Substitutions in a nanobody against an Asp23/Gls24 family protein

The target is an Asp23/Gls24 family protein from Micromonospora, possibly a single domain of it: MTTRPSTGTNPGTGLATGTTGSERRPGDAADVARIAVQAASLVPGVSVVRPAAVRLDDRSVGLDLHLITWYGHSVPTIAETVRAVVADRVTAQTGLTVAVVTVTVDDLLVPGVDGPGAGTAAPEDG

The starting nanobody, numbered sequentially along its chain, is: QVQLQESGGGLVQAGGSLRLSCTYSGQTFSIFAMGWFRQAPGKERETVATIFVRPNIPQYADAVKGRFTISRDNAKDTVYLEMNSLKPEDTAVYYCASISYDSNSDEFDNWGQGTQVTVSS

Here is the predicted structure of the unmutated complex.
């Protein structure tokens, strides 16, 4: 399952060995997690995406994502966007059916107070 | 490869409007997301708006919500940024950017040349 010969010619079968359907590396849990985190990271308002928990089942996948978001964004809207965007990208890159994406927002950061340089940035006062 | 070309920048009075265009070409089927970004002198580049192409979901930075609209015209291979109620603080170079489904990046990695928007008082 983790081995992937290309489709194409390959010694070891009676066919020209080009039919070993590639063990598809993009379908393993680590690749699914990476793809999901990359997709979620692109959603505006998301500050941090924690490592994804992935459950693979035959040709389907369940995902649990934990986010930290910037204050001032709608948490329900971010969560809905992340669910849709992650499902789209995982399916497109792996061919797996995404059965569920669960999104939890663990915390909110205030711009200029939290995050990089927070200790040196002036607090928002106005 | 996807090529991006911005247009529509210029000088405008505060309270005025502009529409930026980003025409894209090449392997446009592979585009996962497109966005508009801006960089003012002495500041870091920041997200203005993004659109996730297949789900058709726009997102906006707080500073532009209610004033700017990102949209896509599939027939013209163009993404627009309609900018209304412009303020001097919107002055920046505006960049169009994209990211493909098969990119290994967690950031937009394909950029246009940029177009200057200047909002005068």
């Amino acid at each position: 399952m983790t081995t992937r010969p290309s489709t194409g010619t390959n010694p070891g079968t009676g066919l020209a060995t080009g039919t070993t359907g590639s063990e598809r590396r993009p379908g393993d849990a680590a690749d699914v997690a990476r793809i999901a985190v990359q997709a979620a990271s692109l959603v505006p308002g998301v500050s941090v995406v924690r490592p994804a928990a992935v459950r693979l089942d035959d040709r389907s996948v369940g995902l649990d994502l934990h986010l930290i978001t910037w204050y001032g964004h709608s948490v329900p809207t971010i969560a809905e966007t992340v669910r849709a965007v992650v499902a789209d990208r995982v399916t497109a890159q792996t061919g797996l059916t995404v059965a569920v994406v669960t999104v939890t927002v663990d915390d909110l950061l205030v711009p200029g107070v939290d995050g990089p340089g927070a200790g040196t940035a002036a607090p928002e006062d106005g | 490869q996807v090529q991006l070309q911005e247009s529509g920048g210029g000088l405008v009075q505060a309270g005025g409007s502009l529409r930026l265009s980003c025409t894209y070409s090449g392997q446009t089927f592979s585009i996962f997301a497109m966005g508009w970004f801006r960089q003012a002198p002495g500041k870091e580049r920041e997200t203005v708006a993004t659109i996730f192409v297949r789900p058709n979901i726009p997102q906006y930075a707080d500073a532009v919500k209610g004033r700017f609209t990102i949209s896509r015209d599939n027939a013209k291979d163009t993404v627009y940024l309609e900018m209304n109620s412009l303020k001097p603080e919107d002055t920046a170079v505006y960049y169009c950017a994209s990211i493909s489904y098969d990119s290994n990046s967690d950031e937009f990695d394909n950029w246009g040349q940029g177009t200057q928007v200047t909002v005068s008082s």

None of these binders has been made or tested, and all structures and binding effects are computed predictions.

The first step changes the binder's phenylalanine 32 to leucine and tyrosine 101 to phenylalanine, and predicted affinity falls sharply. No reliable bound arrangement emerges. In the starting design, Phe32 in CDR1 rests against the target's Ala39, Leu42, Val85 and Arg89. Tyr101 in CDR3 lies against target Asp88, Arg89 and Ala92, hydrogen bonds to Asp88, and makes a backbone hydrogen bond with Gln93. Leucine lacks the flat ring and phenylalanine lacks the hydroxyl, so either loss could matter. The starting design is kept.

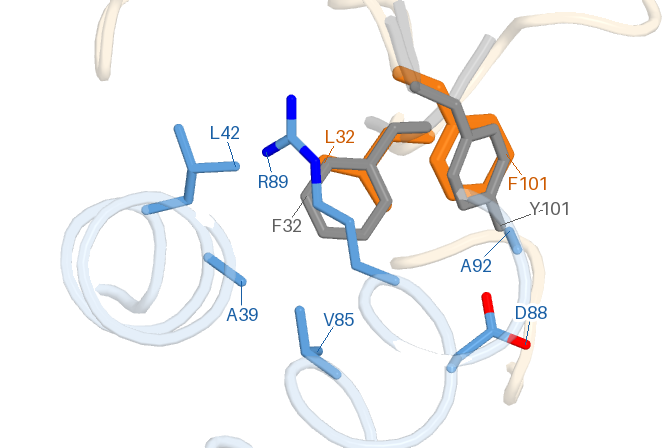
Phenylalanine 32 to leucine and tyrosine 101 to phenylalanine near target Leu42, Val85, Asp88 and Arg89, with old side chains gray, new ones orange and target residues blue. Here and below, any dashes link polar atoms that lie close in one sampled model; the text follows the consensus of the predictions, so the two can differ.

The binder bearing threonine 50 to glutamate and tyrosine 101 to phenylalanine is predicted to stick far worse than the best design so far. Its placement on the target is uncertain. Thr50 in CDR2 normally touches Pro44 in a target loop, and proline offers a charged glutamate no partner. The Tyr101 hydroxyl is also missing again, so the cause remains ambiguous.

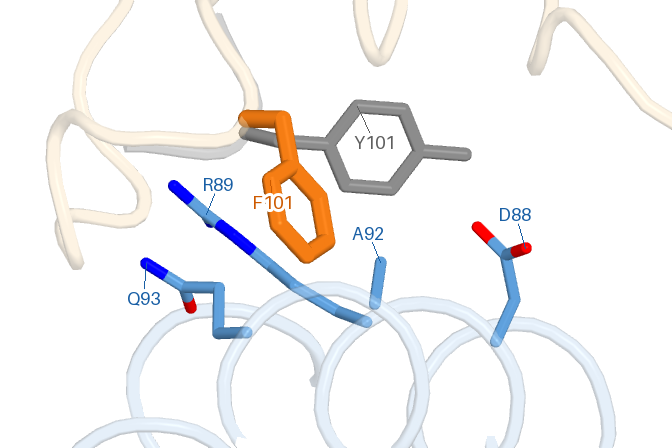
Tyrosine 101 to phenylalanine, laid onto the earlier pose, near target Asp88, Arg89, Ala92 and Gln93.

With isoleucine 99 to leucine and tyrosine 101 to leucine in place, the binder is expected to bind much more weakly. It finds no convincing position. Ile99 in CDR3 contacts target Leu42, and leucine keeps its size and greasiness while moving the branch point. Leucine at 101 gives up both ring and hydroxyl, which makes it the likelier culprit.

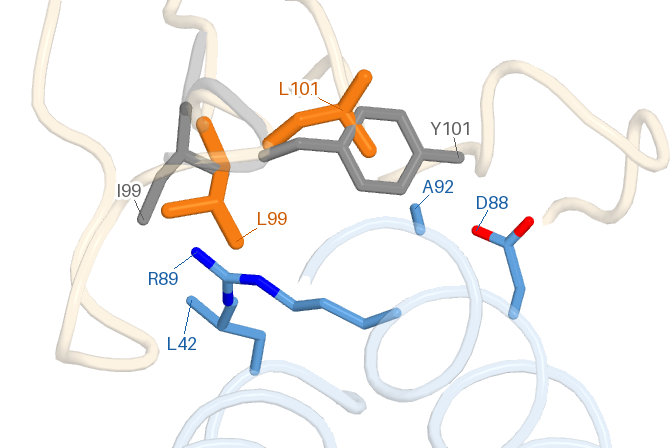
Isoleucine 99 to leucine and tyrosine 101 to leucine, laid onto the earlier pose, near target Leu42, Asp88 and Arg89.

Substituting phenylalanine 32 to alanine and tyrosine 101 to arginine severely compromises predicted affinity. The complex cannot be modelled reliably. Alanine would leave a gap against target Leu42 and Val85. Arginine could in principle pair with target Asp88, but would also bring positive charge close to Arg89.

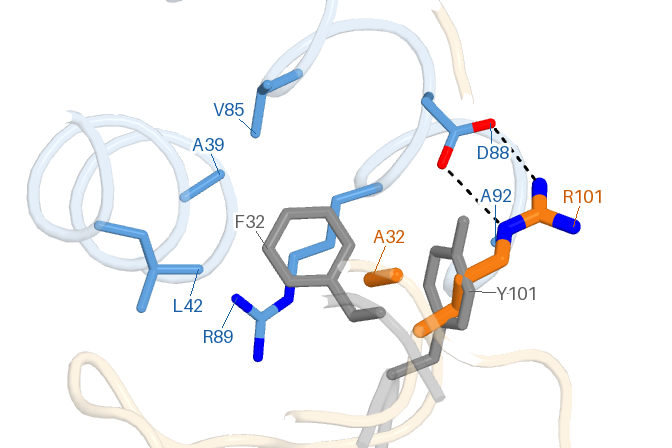
Phenylalanine 32 to alanine and tyrosine 101 to arginine near target Leu42, Val85, Asp88 and Arg89.

The next step modifies the binder through phenylalanine 52 to histidine and serine 103 to isoleucine, and its computed affinity drops steeply. No dependable pose results. Phe52 in CDR2 covers a largely nonpolar patch formed by the target's Leu42, Val43, Pro44, Thr81 and Val85, which a smaller, polar histidine probably suits poorly. Ser103 makes a backbone hydrogen bond with target Arg89, and a bulky isoleucine might disturb that part of CDR3.

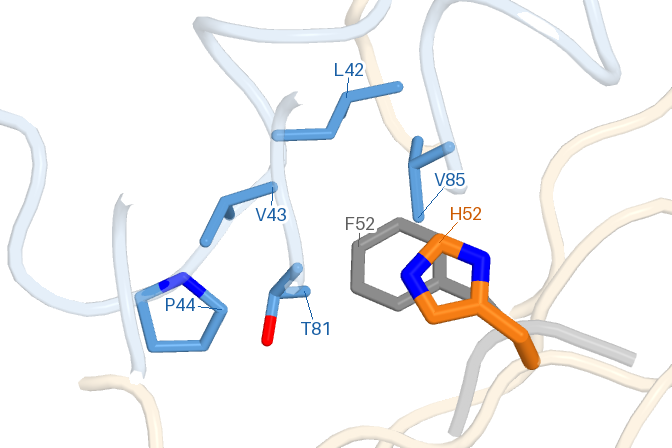
Phenylalanine 52 to histidine, laid onto the earlier pose, near target Leu42, Val43, Pro44, Thr81 and Val85.

A binder carrying phenylalanine 52 to aspartate and glutamate 107 to threonine is predicted to hold the target far less well. Where it would sit is unclear. Glu107 in CDR3 only grazes target Leu42, so suspicion falls mainly on position 52. Burying a carboxylate against nonpolar side chains strips away its water and offers little in return.

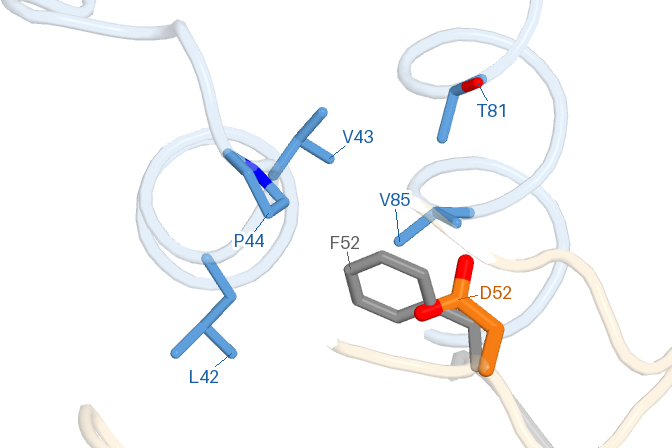
Phenylalanine 52 to aspartate, laid onto the earlier pose, near target Leu42, Val43, Pro44, Thr81 and Val85.

With phenylalanine 32 to aspartate and glutamate 107 to methionine, predicted binding is much worse. Again the binder has no settled position. Although target Arg89 is nearby, an aspartate at 32 would also face Ala39, Leu42 and Val85. Losing the ring's packing probably outweighs any charge attraction, or anything methionine adds at the edge.

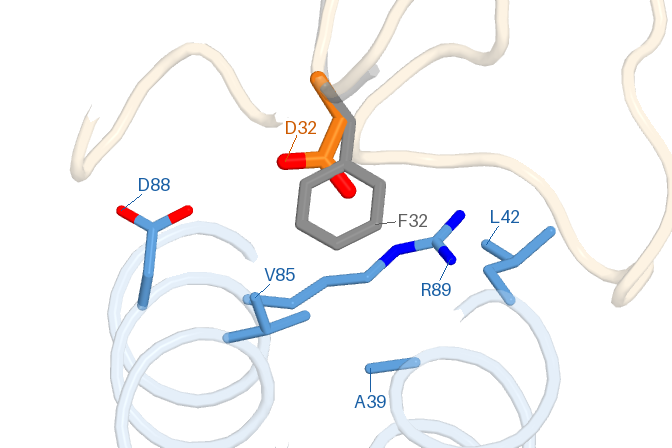
Phenylalanine 32 to aspartate, laid onto the earlier pose, near target Ala39, Leu42, Val85 and Arg89.

The pair isoleucine 57 to leucine and serine 103 to alanine lowers predicted affinity. Leu57 in CDR2 touches target Thr81 as isoleucine did, and Ala103 keeps the backbone hydrogen bond with Arg89. Elsewhere, the binder's Pro55 gains contact with target Ala84, and its Asn104 trades a backbone hydrogen bond with Gln38 for another hydrogen bond to the same residue. These small shifts do not explain the decline.

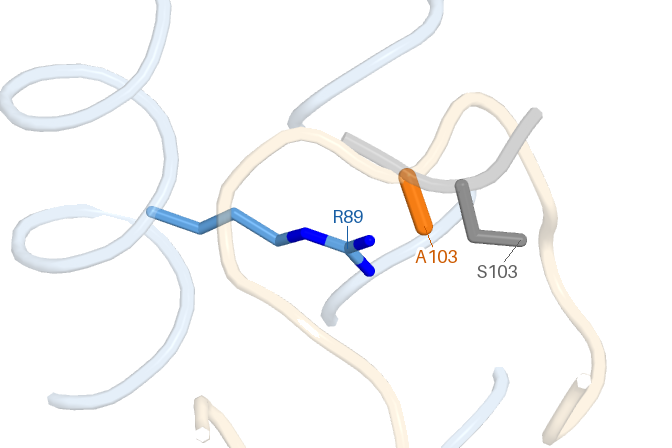
Serine 103 to alanine beside target Arg89.

Through phenylalanine 32 to tyrosine and phenylalanine 52 to tryptophan, the binder's expected affinity falls a long way. No trustworthy complex emerges, even though both positions stay aromatic. Tyrosine adds a hydroxyl and tryptophan a second ring. The two phenylalanines share target Leu42 and Val85, and there may be little spare room around them.

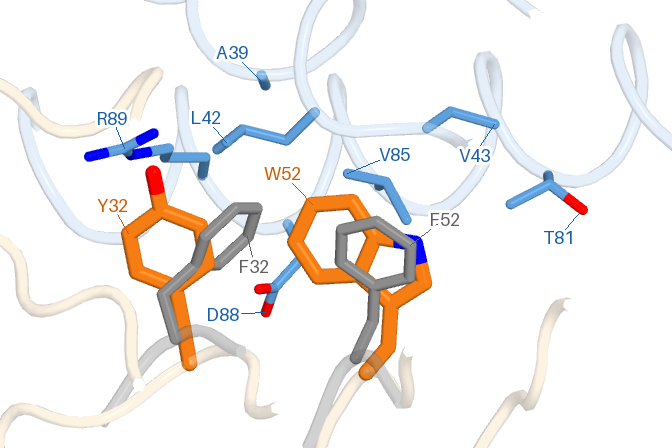
Phenylalanine 32 to tyrosine and phenylalanine 52 to tryptophan, laid onto the earlier pose, near target Leu42, Thr81, Val85 and Arg89.

The variant with phenylalanine 32 to valine and phenylalanine 52 to tyrosine is modelled as sticking far worse than the best design so far. Its position is unresolved. Valine may be too short to span target Ala39 to Arg89, while tyrosine brings a hydroxyl to a mostly greasy patch. The starting design still stands.

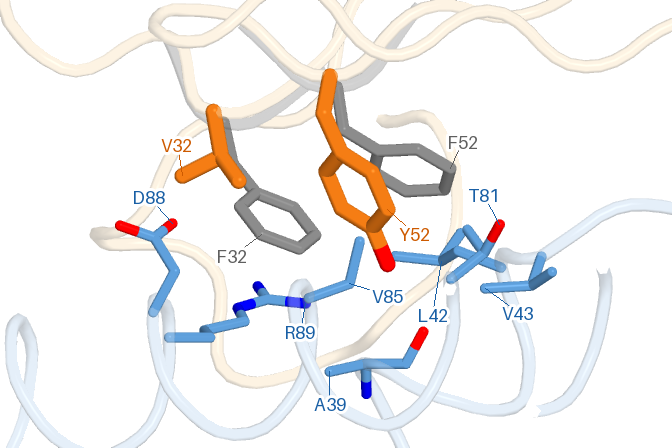
Phenylalanine 32 to valine and phenylalanine 52 to tyrosine, laid onto the earlier pose, near target Ala39, Leu42, Val85 and Arg89.

With serine 100 to asparagine and aspartate 106 to arginine, both in CDR3, the binder is predicted to bind better. Asn100 keeps serine's backbone hydrogen bond with target Arg89. Asp106 touched only target Gln38, whereas the longer Arg106 also reaches Ser41 on the same helix. That added reach may help, although the two substitutions cannot be separated and the binder's Tyr101 loses its backbone hydrogen bond with Gln93. Both are carried forward.

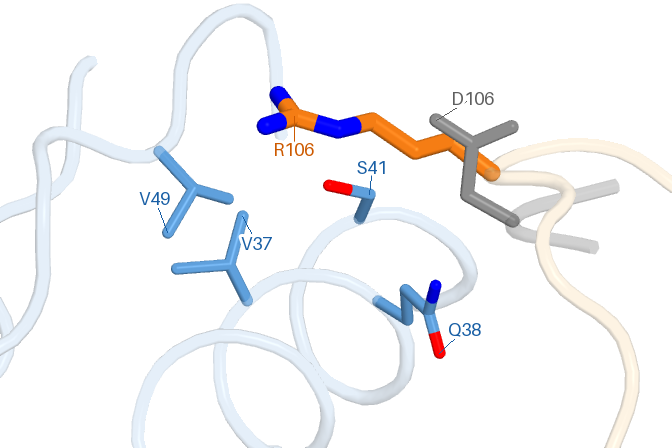
Aspartate 106 to arginine near target Val37, Gln38, Ser41 and Val49.

On this new background, phenylalanine 32 to histidine with phenylalanine 52 to tryptophan greatly weakens predicted affinity. The binder cannot be placed with confidence. One ring becomes smaller and more polar, the other larger, and the surface around target Leu42 and Val85 probably needs a closer match in shape and chemistry.

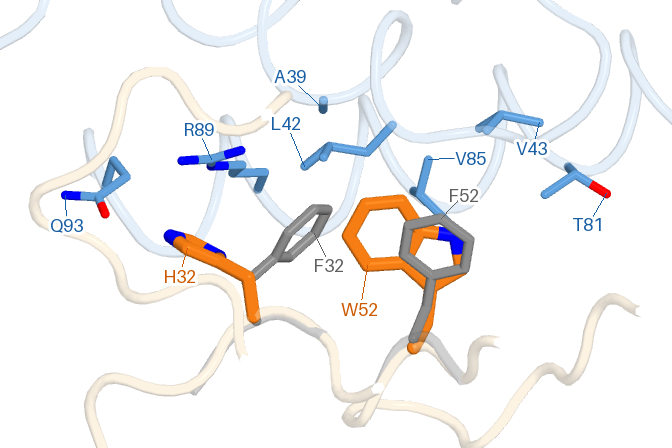
Phenylalanine 32 to histidine and phenylalanine 52 to tryptophan, laid onto the earlier pose, near target Leu42, Thr81, Val85 and Arg89.

It is through proline 55 to valine and isoleucine 99 to valine that the binder is modified next, and its predicted affinity rises. Val55 in CDR2 lies against target Asp88 as proline did, and Val99 still touches Leu42. The unchanged contacts do not explain the gain. Releasing proline's backbone constraint or trimming a carbon at 99 might let the loops settle better. Both valines are kept.

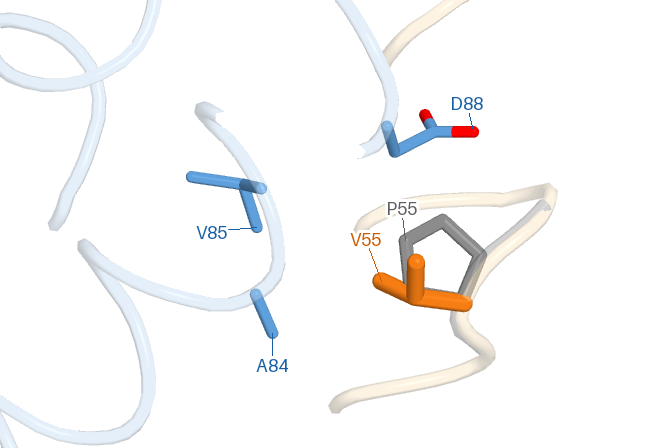
Proline 55 to valine near target Ala84, Val85 and Asp88.

The binder bearing phenylalanine 29 to serine and proline 58 to threonine is expected to stick better than the best design so far. Neither position 29 in CDR1 nor 58 in CDR2 makes lasting contact with the target, before or after. The binder's Phe52, however, regains a contact with target Pro44 that had lapsed, which suggests an indirect effect through loop shape. Both substitutions are carried forward.

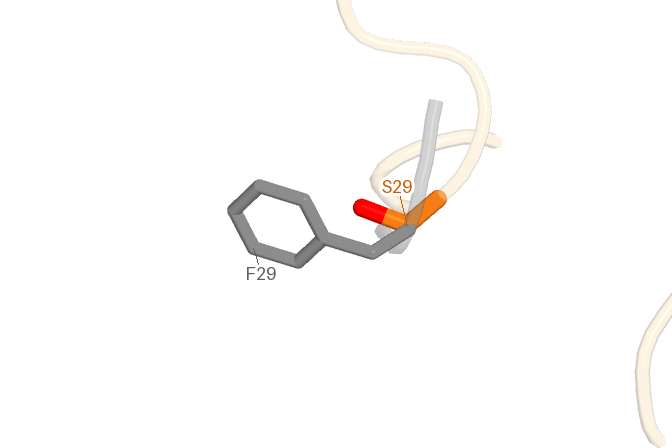
Phenylalanine 29 to serine, with no target residue close enough to be drawn.

With tyrosine 101 to asparagine and serine 103 to glutamate in place, the binder is computed to bind far worse. Tyr101 lay along target Asp88, Arg89, Ala92 and Gln93, whereas Asn101 only brushes the last three and loses the hydrogen bond to Asp88. Glu103 leaves target Arg89 for a salt bridge with Arg24 and a backbone hydrogen bond with Arg34. The binder's Asp102 and Ser105 take up backbone hydrogen bonds with Arg89, and its Phe32 loses contact with Ala39. CDR3 appears to rearrange, and the new polar contacts seem not to repay the lost packing.

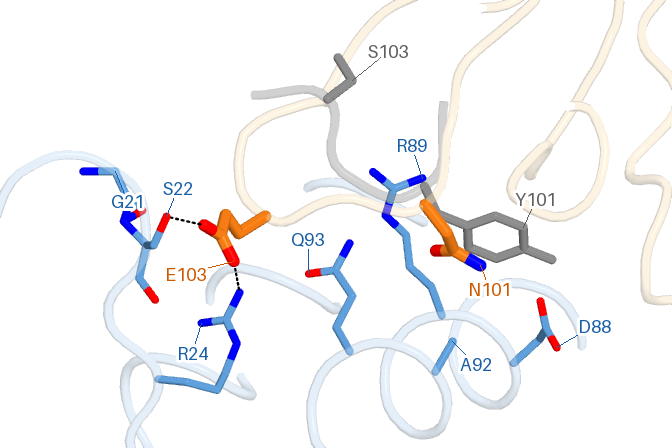
Tyrosine 101 to asparagine and serine 103 to glutamate near target Arg24, Asp88, Arg89, Ala92 and Gln93.

Substituting phenylalanine 32 to arginine and serine 103 to asparagine badly compromises predicted affinity. No credible binding position is found. Arginine would put a positive charge beside target Arg89 and the nonpolar Leu42 and Val85, a likely mismatch, though the change at 103 may contribute.

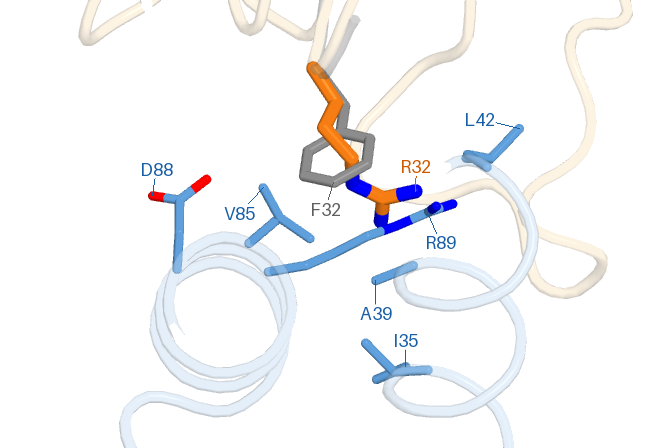
Phenylalanine 32 to arginine, laid onto the earlier pose, near target Ala39, Leu42, Val85 and Arg89.

When asparagine 104 to serine and serine 105 to leucine modify CDR3, predicted affinity holds about steady. Ser104 keeps the backbone hydrogen bond with target Gln38, and Leu105 only skims Gln38, as serine did. Neither side chain seems to contribute much, and the pair is not kept.

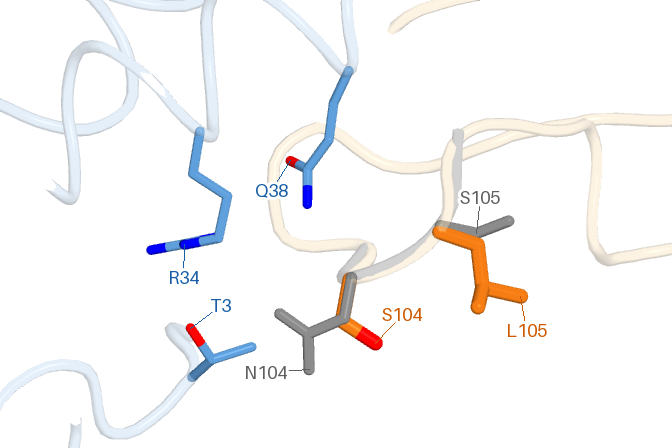
Asparagine 104 to serine and serine 105 to leucine near target Thr3, Arg34 and Gln38.

The best design overall combines phenylalanine 29 to serine, proline 55 to valine, proline 58 to threonine, isoleucine 99 to valine, serine 100 to asparagine and aspartate 106 to arginine. It is predicted to bind far better than the starting design, with a confidently modelled interface.

Its sequence is: QVQLQESGGGLVQAGGSLRLSCTYSGQTSSIFAMGWFRQAPGKERETVATIFVRVNITQYADAVKGRFTISRDNAKDTVYLEMNSLKPEDTAVYYCASVNYDSNSREFDNWGQGTQVTVSS

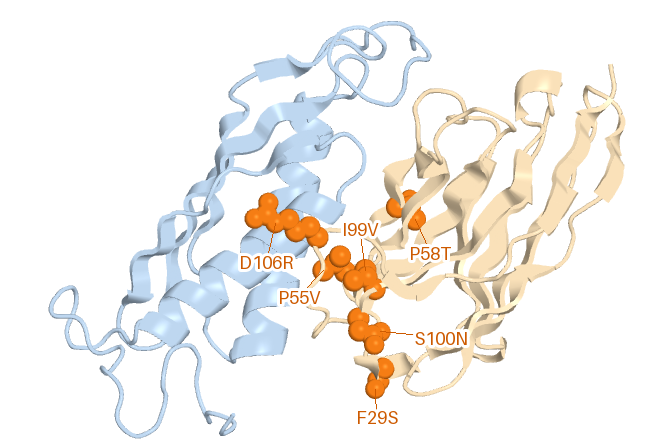
The whole final complex, with the target pale blue, the binder pale orange and the side chains that differ from the start as orange spheres.

Against this target, the predictions favor a nonpolar core with polar contacts around it. The binder's Phe32 and Phe52 cover target Leu42 and Val85, supported by Val99 and Phe108 on Leu42 and by Thr50 and framework Thr47 on Pro44. Tyr101 supplies a ring along the target helix from Asp88 to Gln93 and a hydrogen bond to Asp88. Around this core, the binder's Arg54 forms a salt bridge with Asp88, Gln59 hydrogen bonds to Thr81, and the long Arg106 lies across Val37, Gln38 and Ser41. Backbone hydrogen bonds link binder positions 100, 101 and 103 to Arg89, and 104 to Gln38.

The predictions argue against replacing Phe32, Phe52 or Tyr101, whether with charged, smaller or similar aromatic residues, and give no support to changing Ser103. Every such variant fares worse, although each carries a second substitution. They favor preserving those side chains and adjusting their surroundings, with valines at 55 and 99, asparagine at 100, arginine at 106, and small polar residues at 29 and 58, away from the target.